# Designing a nanobody against PqqD

The target is coenzyme PQQ synthesis protein D (PqqD) from Cytobacillus firmus.

Target sequence: MESLRKETKIQINDDVYISRNDHNQLIILNLNTSMYFGLDSVGAVFWEYIKKHENVNAIINQLIQHFNVGEPIIRKDLENLVTQLKNKELVKIVN

Starting nanobody, numbered sequentially along its chain: QVQLVESGGGLVQAGGSLRLSCAASGRTFSRYVFGWFRQAPGKERDIVAAIDASDDVTYYADSVKGRFTISRDNAKNTVYLQMNSLKPEDTAVYYCNADEISGRMWEFGESWGQGTQVTVSS

Predicted complex (target, then binder):
């Protein structure tokens, strides 16, 4: 599991294609590996904030506001998801 | 891991219809996301449609929208692809794949069955 510091940046890799359905779920294609992935509606919100915000601190603060859930729960969910995304070459961690 | 067997392919004239079946074995069928893929000769395997555990369709390729319908029957542990208004360019081997939802992200596996051949003649 990735331990994420406040100033850490999460960058989406360039060769990733995204499609969104009517239920706010995402289909993700990694063009380098030709592998297909999906995110549920909660994961899709996490993805959008990862894309929009510069560092983990900003991402977590926005996710707390969006879901109205405390930081420990948000941080654990974010770290779990980022670990999966990194392991599948969908994002990279920049310190 | 779920085991998947595709069937229902065949030779059909353009404009015709076929229904493909993907029979799944396993106790947790209702917790799986399923996808139909196809591969024409000399081409990469592409996703055609996907359906989640709540029977919500998550994806249709633009080339099949309005013509193909993915559905699932949890009582029969089977996923279907109803293919209408078939065109010669739909000719391919069709495969299904699945992943169990256990978190926010799911991934179709790299193991593929033999698939079922669909041939659409003009």

All structures and binding changes described here are computed predictions, not measurements.

## CDR3 and the target's helices

What happens when the nanobody takes R104H and E107S in CDR3?

The candidate comes out ahead in the prediction and becomes the current lead. Arg104 forms salt bridges with the target's Asp40 and Asp77. His104 gives these up, but hydrogen-bonds to Asp40 and keeps both the backbone bond to it and the packing against Val42. Ser107 still touches the target's Phe37, without the glutamate's contact with Met35 or salt bridge to Lys88.

Meanwhile, the binder's Met105 gains contact with the target's Leu81 and Lys88. A better-seated loop may outweigh the lost salt bridges, though neither mutation can be credited alone.

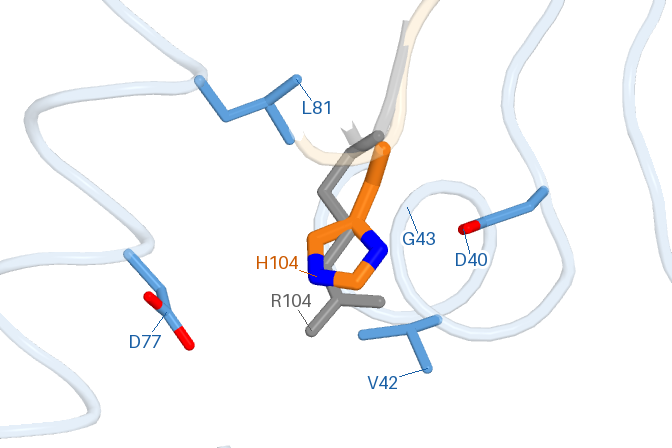
R104H near the target's Asp40, Val42 and Asp77, with the old side chain gray, the new one orange and target residues blue. Each close-up shows one of several predicted models, with close polar atoms joined by dashes; only those that persist from model to model count as bonds in the text.

What does G109D do, farther along CDR3?

Predicted affinity rises sharply, and the mutation is carried forward. Glycine only grazes the target's Met35, whereas aspartate rests against it and forms a salt bridge with the target's Lys88. The neighboring binder residue Phe108 also gains packing against the target's Ile27 and Phe37. The gain plausibly combines charge pairing with a better-placed, less flexible loop.

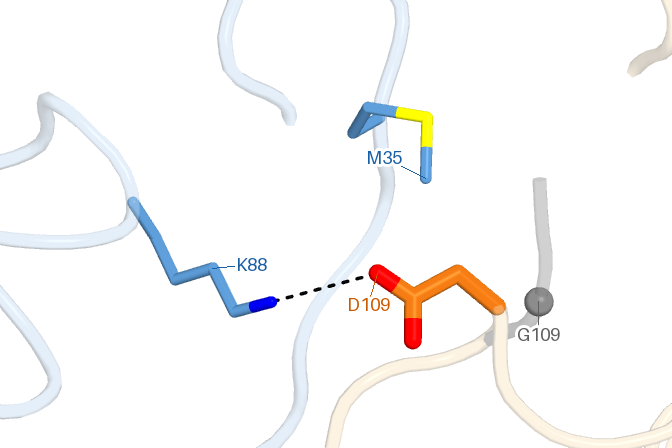
G109D beside the target's Met35 and Lys88.

How does the CDR3 mutation M105Y fare?

It is predicted to bind far worse than the current lead. Met105 lies in a largely hydrophobic pocket formed by the target's Phe37, Leu39, Leu81, Gln84, Leu85 and Lys88. Tyrosine retains only Phe37, Leu81 and Gln84, and the binder's Phe108 loses its backbone hydrogen bond to the target's Tyr36. A rigid ring probably cannot follow the pocket's shape as flexible methionine does.

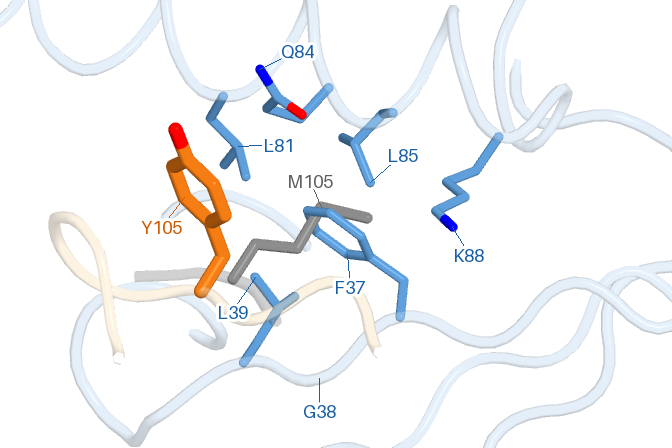
M105Y among the target's Phe37, Leu39, Leu81, Gln84, Leu85 and Lys88.

What about S102N, earlier in the same loop?

The prediction is essentially unchanged, so the current lead stays. Both residues make a hydrogen bond involving the backbone with the target's helical Gln84. Asparagine adds some packing there, while the binder's Met105 loses touch with the target's Lys88. Either small polar residue seems acceptable.

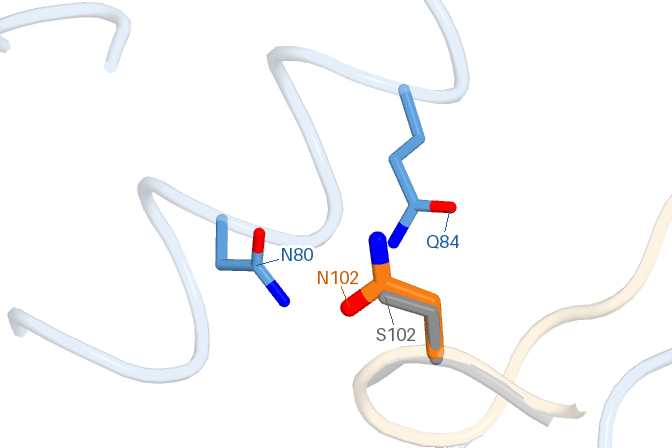
S102N near the target's Asn80 and Gln84.

## The edge of CDR2 and the center of CDR3

How does D56G in CDR2 affect the complex?

The candidate comes out level with the current lead and is not kept. Asp56 merely brushes the target's His23, and glycine makes no lasting contact. The binder's Val57 picks up packing against the target's His23 and Gln25, with no net benefit. The aspartate appears dispensable.

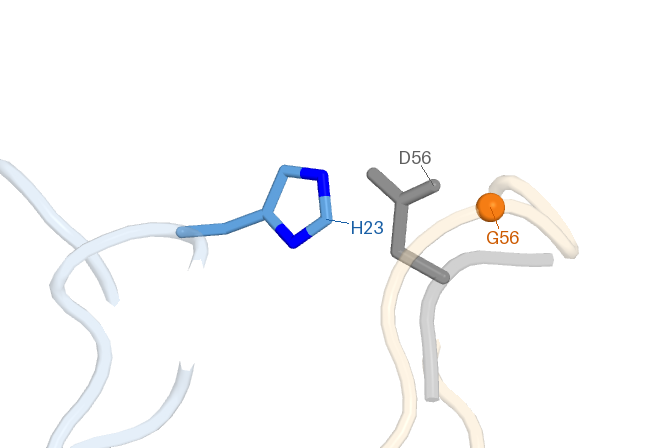
D56G near the target's His23.

What follows from combining H104R, M105P and S107E in CDR3?

The predicted effect is strongly negative. The candidate has no reliable placement on the target, so its contacts cannot be read. Two mutations restore starting residues, while the third replaces the pocket-filling methionine with proline, which is shorter and restricts the backbone. Proline is a reasonable suspect, but it is not tested alone.

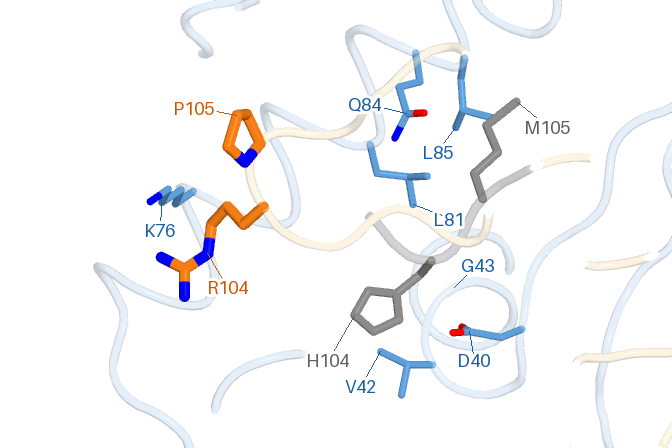
M105P and H104R, laid onto the earlier design's pose, near the target's Asp40, Val42, Leu81, Gln84 and Leu85.

What is the effect of F108D in CDR3?

Predicted affinity falls steeply, and the binding pose becomes uncertain. In the current lead, Phe108 packs against the target's Ile27, Tyr36 and Phe37 and pairs backbone to backbone with Tyr36. Aspartate removes the ring and offers a charge to a hydrophobic strand surface, where shedding its water would probably be costly.

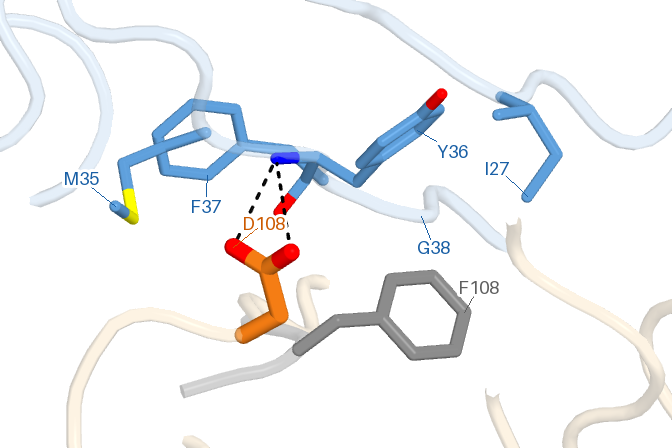
F108D beside the target's Ile27, Tyr36 and Phe37.

How do H104G, S107G and F108Y perform together?

This candidate falls far behind in the prediction, again without a trustworthy pose. The glycines remove side chains that touch the target's Asp40, Val42 and Phe37, and they may loosen CDR3. Tyrosine adds a hydroxyl to the ring that lies on the target's Ile27. The loss cannot be divided among the three mutations.

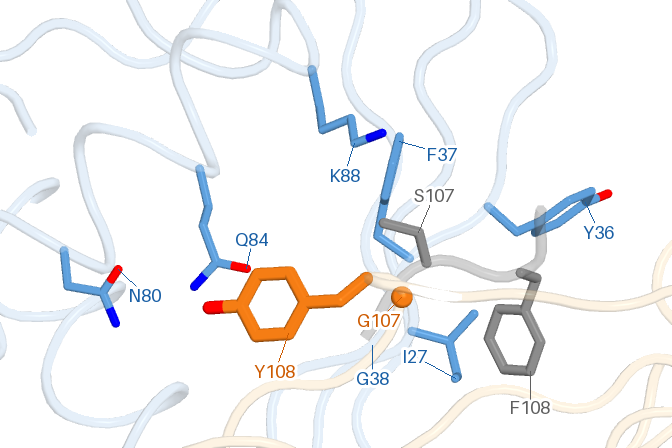
F108Y and S107G, laid onto the earlier design's pose, near the target's Ile27, Tyr36, Phe37 and Lys88.

## Along the target's strands

What comes of D52E and V57I in CDR2, together with S102N in CDR3?

The combination is predicted to stabilize the complex, and all three mutations enter the current lead. Glu52 keeps the aspartate's hydrogen bond to the target's Gln25 and adds packing against it. Val57 only skims the target's Asn21 and His23, while the larger Ile57 rests on His23 and Gln25. The binder's Tyr59 also gains a hydrogen bond to the target's Ser19.

Asn102 packs on the target's Gln84 as it did before. Since that mutation is neutral alone, the longer reach of the CDR2 pair is the likelier explanation.

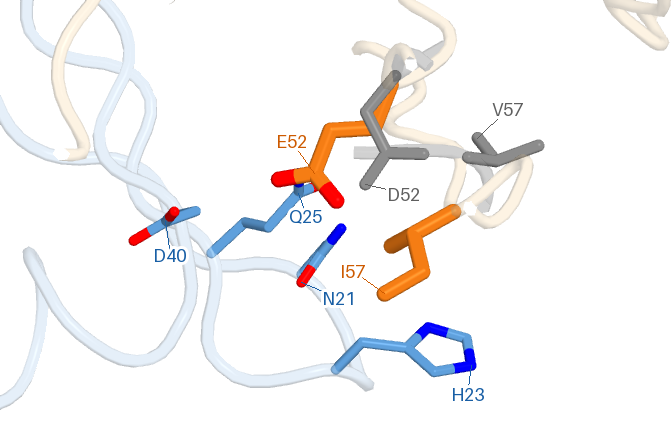
V57I and D52E near the target's Asn21, His23 and Gln25, with the old binder laid onto the new pose.

Where does pairing Y59L in CDR2 with M105I in CDR3 leave the design?

It is predicted to bind much worse. Leu59 still touches the target's Ile27 but loses tyrosine's packing and hydrogen bond at Ser19. Branched Ile105 contacts the target's Lys88 yet misses Phe37 and Leu85, and the binder's Asp109 loses its salt bridge. Both new residues are hydrophobic, so hydrophobicity alone seems insufficient, though either mutation could account for the drop.

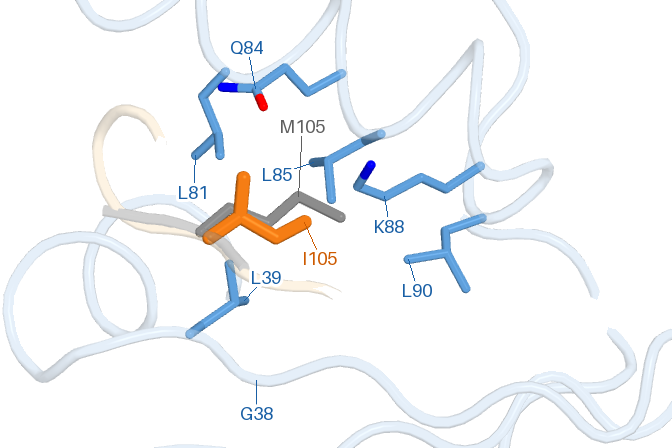
M105I among the target's Leu39, Leu81, Gln84, Leu85 and Lys88.

And T58Y in CDR2 with F108Y in CDR3?

The candidate comes out behind in the prediction. Tyr58 preserves the backbone hydrogen bond with the target's Asn21, and Tyr108 keeps phenylalanine's contacts with the target's Ile27, Tyr36 and Phe37. The contacts therefore do not explain the decline. A hydroxyl may sit poorly on that hydrophobic patch, but the added bulk at position 58 could also be responsible.

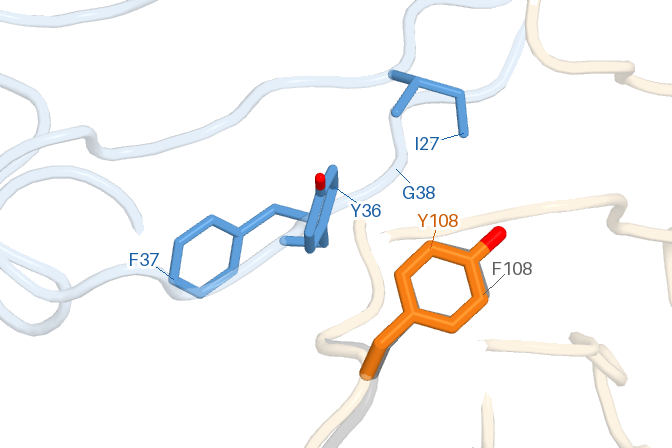
F108Y against the target's Ile27, Tyr36 and Phe37.

## The periphery and the polar contacts

What does S54I in CDR2 change?

The predicted effect is positive, and this candidate becomes the current lead. Neither serine nor isoleucine makes a lasting contact with the target, so direct packing cannot explain the gain. An influence on the shape of CDR2 is possible but speculative.

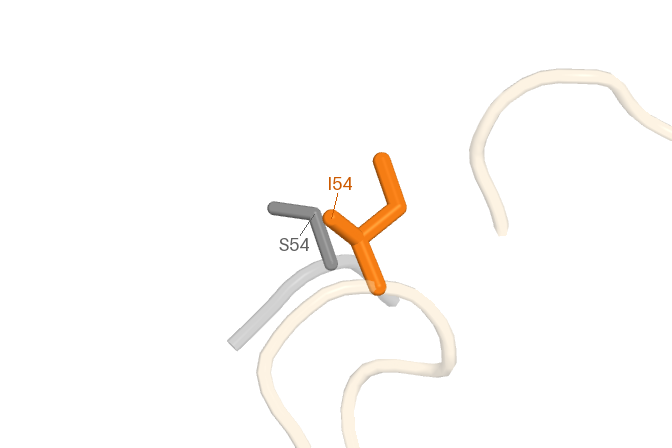
S54I, with no target residue close enough to be drawn.

How does the design respond to R31N in CDR1?

Predicted affinity holds steady, and the mutation is not adopted. Arg31 makes only glancing contact with the target's Asp40, and asparagine has no consistent partner. Although opposite charges lie near each other here, they appear to contribute little.

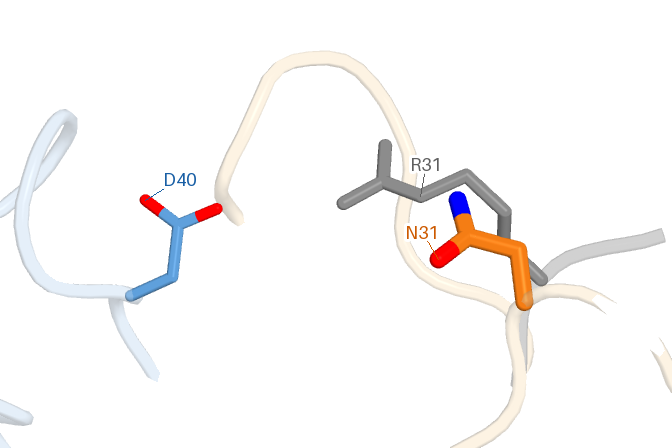
R31N near the target's Asp40.

What happens with Y59K in CDR2?

The mutation is predicted to destabilize the complex substantially. Lysine still hydrogen-bonds to the target's Ser19 and touches Ile27, but its packing shifts from Ser19 to Asn21. Keeping the hydrogen bond is not enough. Tyrosine's flat, uncharged ring probably covers this strand surface better than a flexible, charged chain.

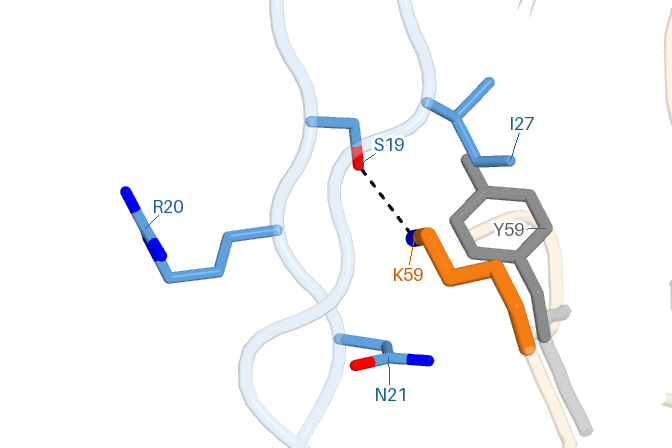
Y59K near the target's Ser19, Asn21 and Ile27.

What results from E52G in CDR2 with H104R and W106Y in CDR3?

Predicted affinity falls a long way. Gly52 gives up the hydrogen bond to the target's Gln25. Tyr106 keeps the backbone pairing and contact with the target's Gly38 but loses tryptophan's packing against Leu39 and Asp40. Arg104 regains salt bridges to the target's Asp40 and Asp77, which do not rescue the candidate. The individual effects cannot be separated.

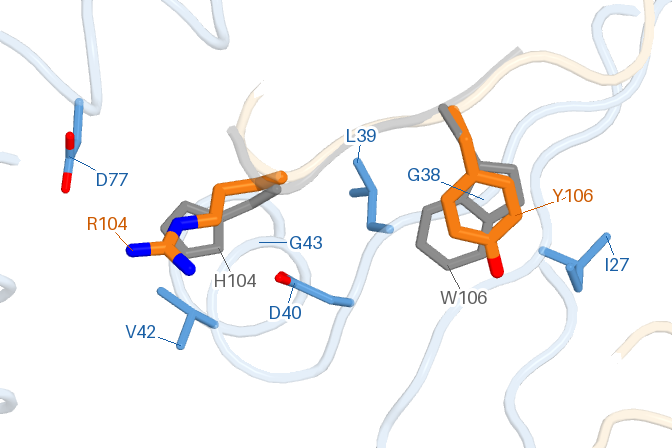
H104R and W106Y near the target's Gly38, Leu39, Asp40, Val42 and Asp77.

How does Y59R compare with the current lead?

It comes out far behind in the prediction. Like lysine, arginine keeps the hydrogen bond to the target's Ser19 and contact with Ile27 while shifting its packing to Asn21. The binder's Ile57 also loses contact with the target's Gln25, and Thr58 loses its backbone bond with Asn21. This supports the inference that the aromatic ring helps seat CDR2.

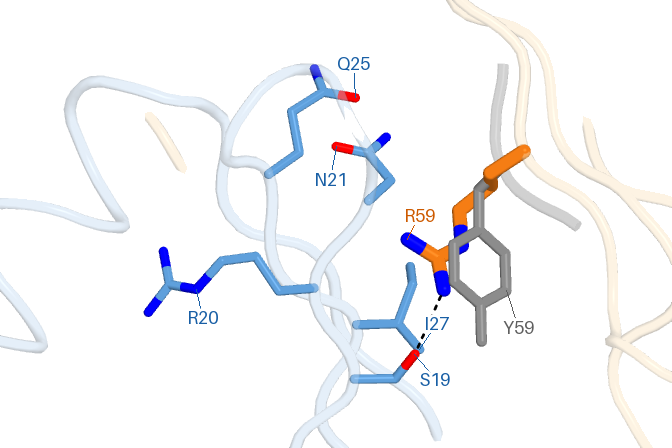
Y59R near the target's Ser19, Asn21, Gln25 and Ile27.

What does D109N do in CDR3?

The candidate is predicted to bind worse. Aspartate and asparagine are similar in size and both pack on the target's Met35, so the contacts offer no direct explanation. The salt bridge to the target's Lys88 is not a steady feature of the current lead, but a looser attraction to that lysine may still favor a negative charge.

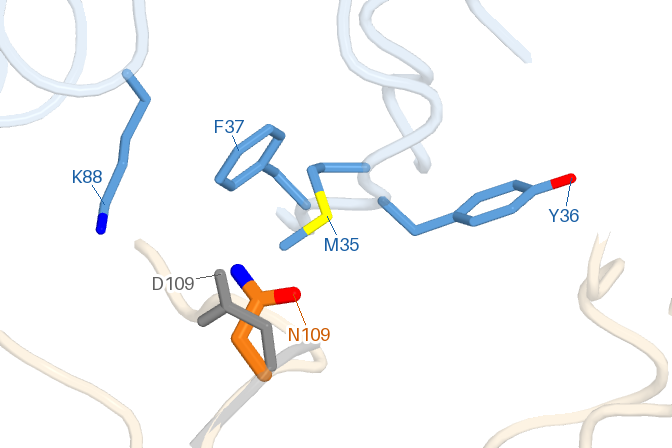
D109N near the target's Met35 and Lys88.

What is the outcome of E52P in CDR2?

The predicted effect is negative, and large. Glu52 hydrogen-bonds to the target's Gln25, whereas proline hardly reaches it and has no polar side-chain group. Losing that bond probably matters, and proline may also distort the loop.

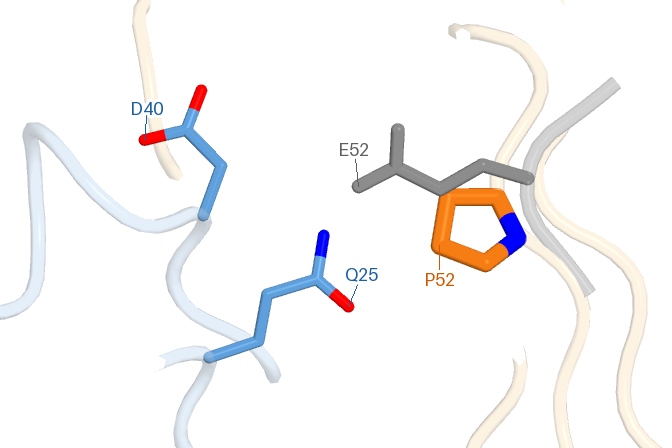
E52P near the target's Gln25 and Asp40.

## The interface as a whole

The best design is the one that emerges from S54I, carrying D52E, S54I, V57I, S102N, R104H, E107S and G109D. It is predicted to bind far better than the starting nanobody, with a confidently modelled interface.

Final sequence: QVQLVESGGGLVQAGGSLRLSCAASGRTFSRYVFGWFRQAPGKERDIVAAIEAIDDITYYADSVKGRFTISRDNAKNTVYLQMNSLKPEDTAVYYCNADEINGHMWSFDESWGQGTQVTVSS

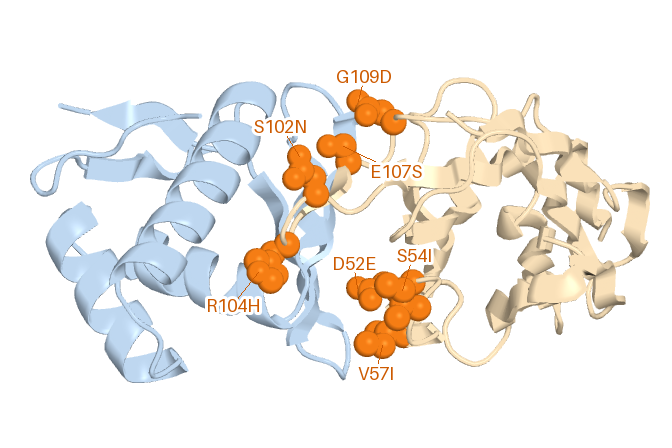
The final complex, with the target pale blue, the binder pale orange and side chains that differ from the start shown as orange spheres.

The predictions favor a CDR3 that pairs its backbone with the target's Tyr36, Gly38 and Asp40 through binder positions 108, 106 and 104. Flexible, hydrophobic Met105 suits the pocket between the target's strand and helix, and Phe108 suits the patch around Ile27 and Phe37. An acidic residue is preferred at 109, near the target's Met35 and Lys88. His104, Trp106 and a small Ser107 belong to the favored arrangement, although none is tested alone.

In CDR2, the predictions favor aromatic Tyr59 over the target's Ser19 and Ile27, and a hydrogen-bonding side chain at 52 for Gln25. Ile57 adds packing beside it, while Ile54 helps for reasons the contacts leave open. Binder positions 31, 56 and 102 tolerate the substitutions tried.

The predictions argue against tyrosine at 105, aspartate at 108, a positive charge at 59 and proline at 52. Additional salt bridges are no guarantee of improvement: this target appears to reward close-fitting side chains and an intact backbone pairing.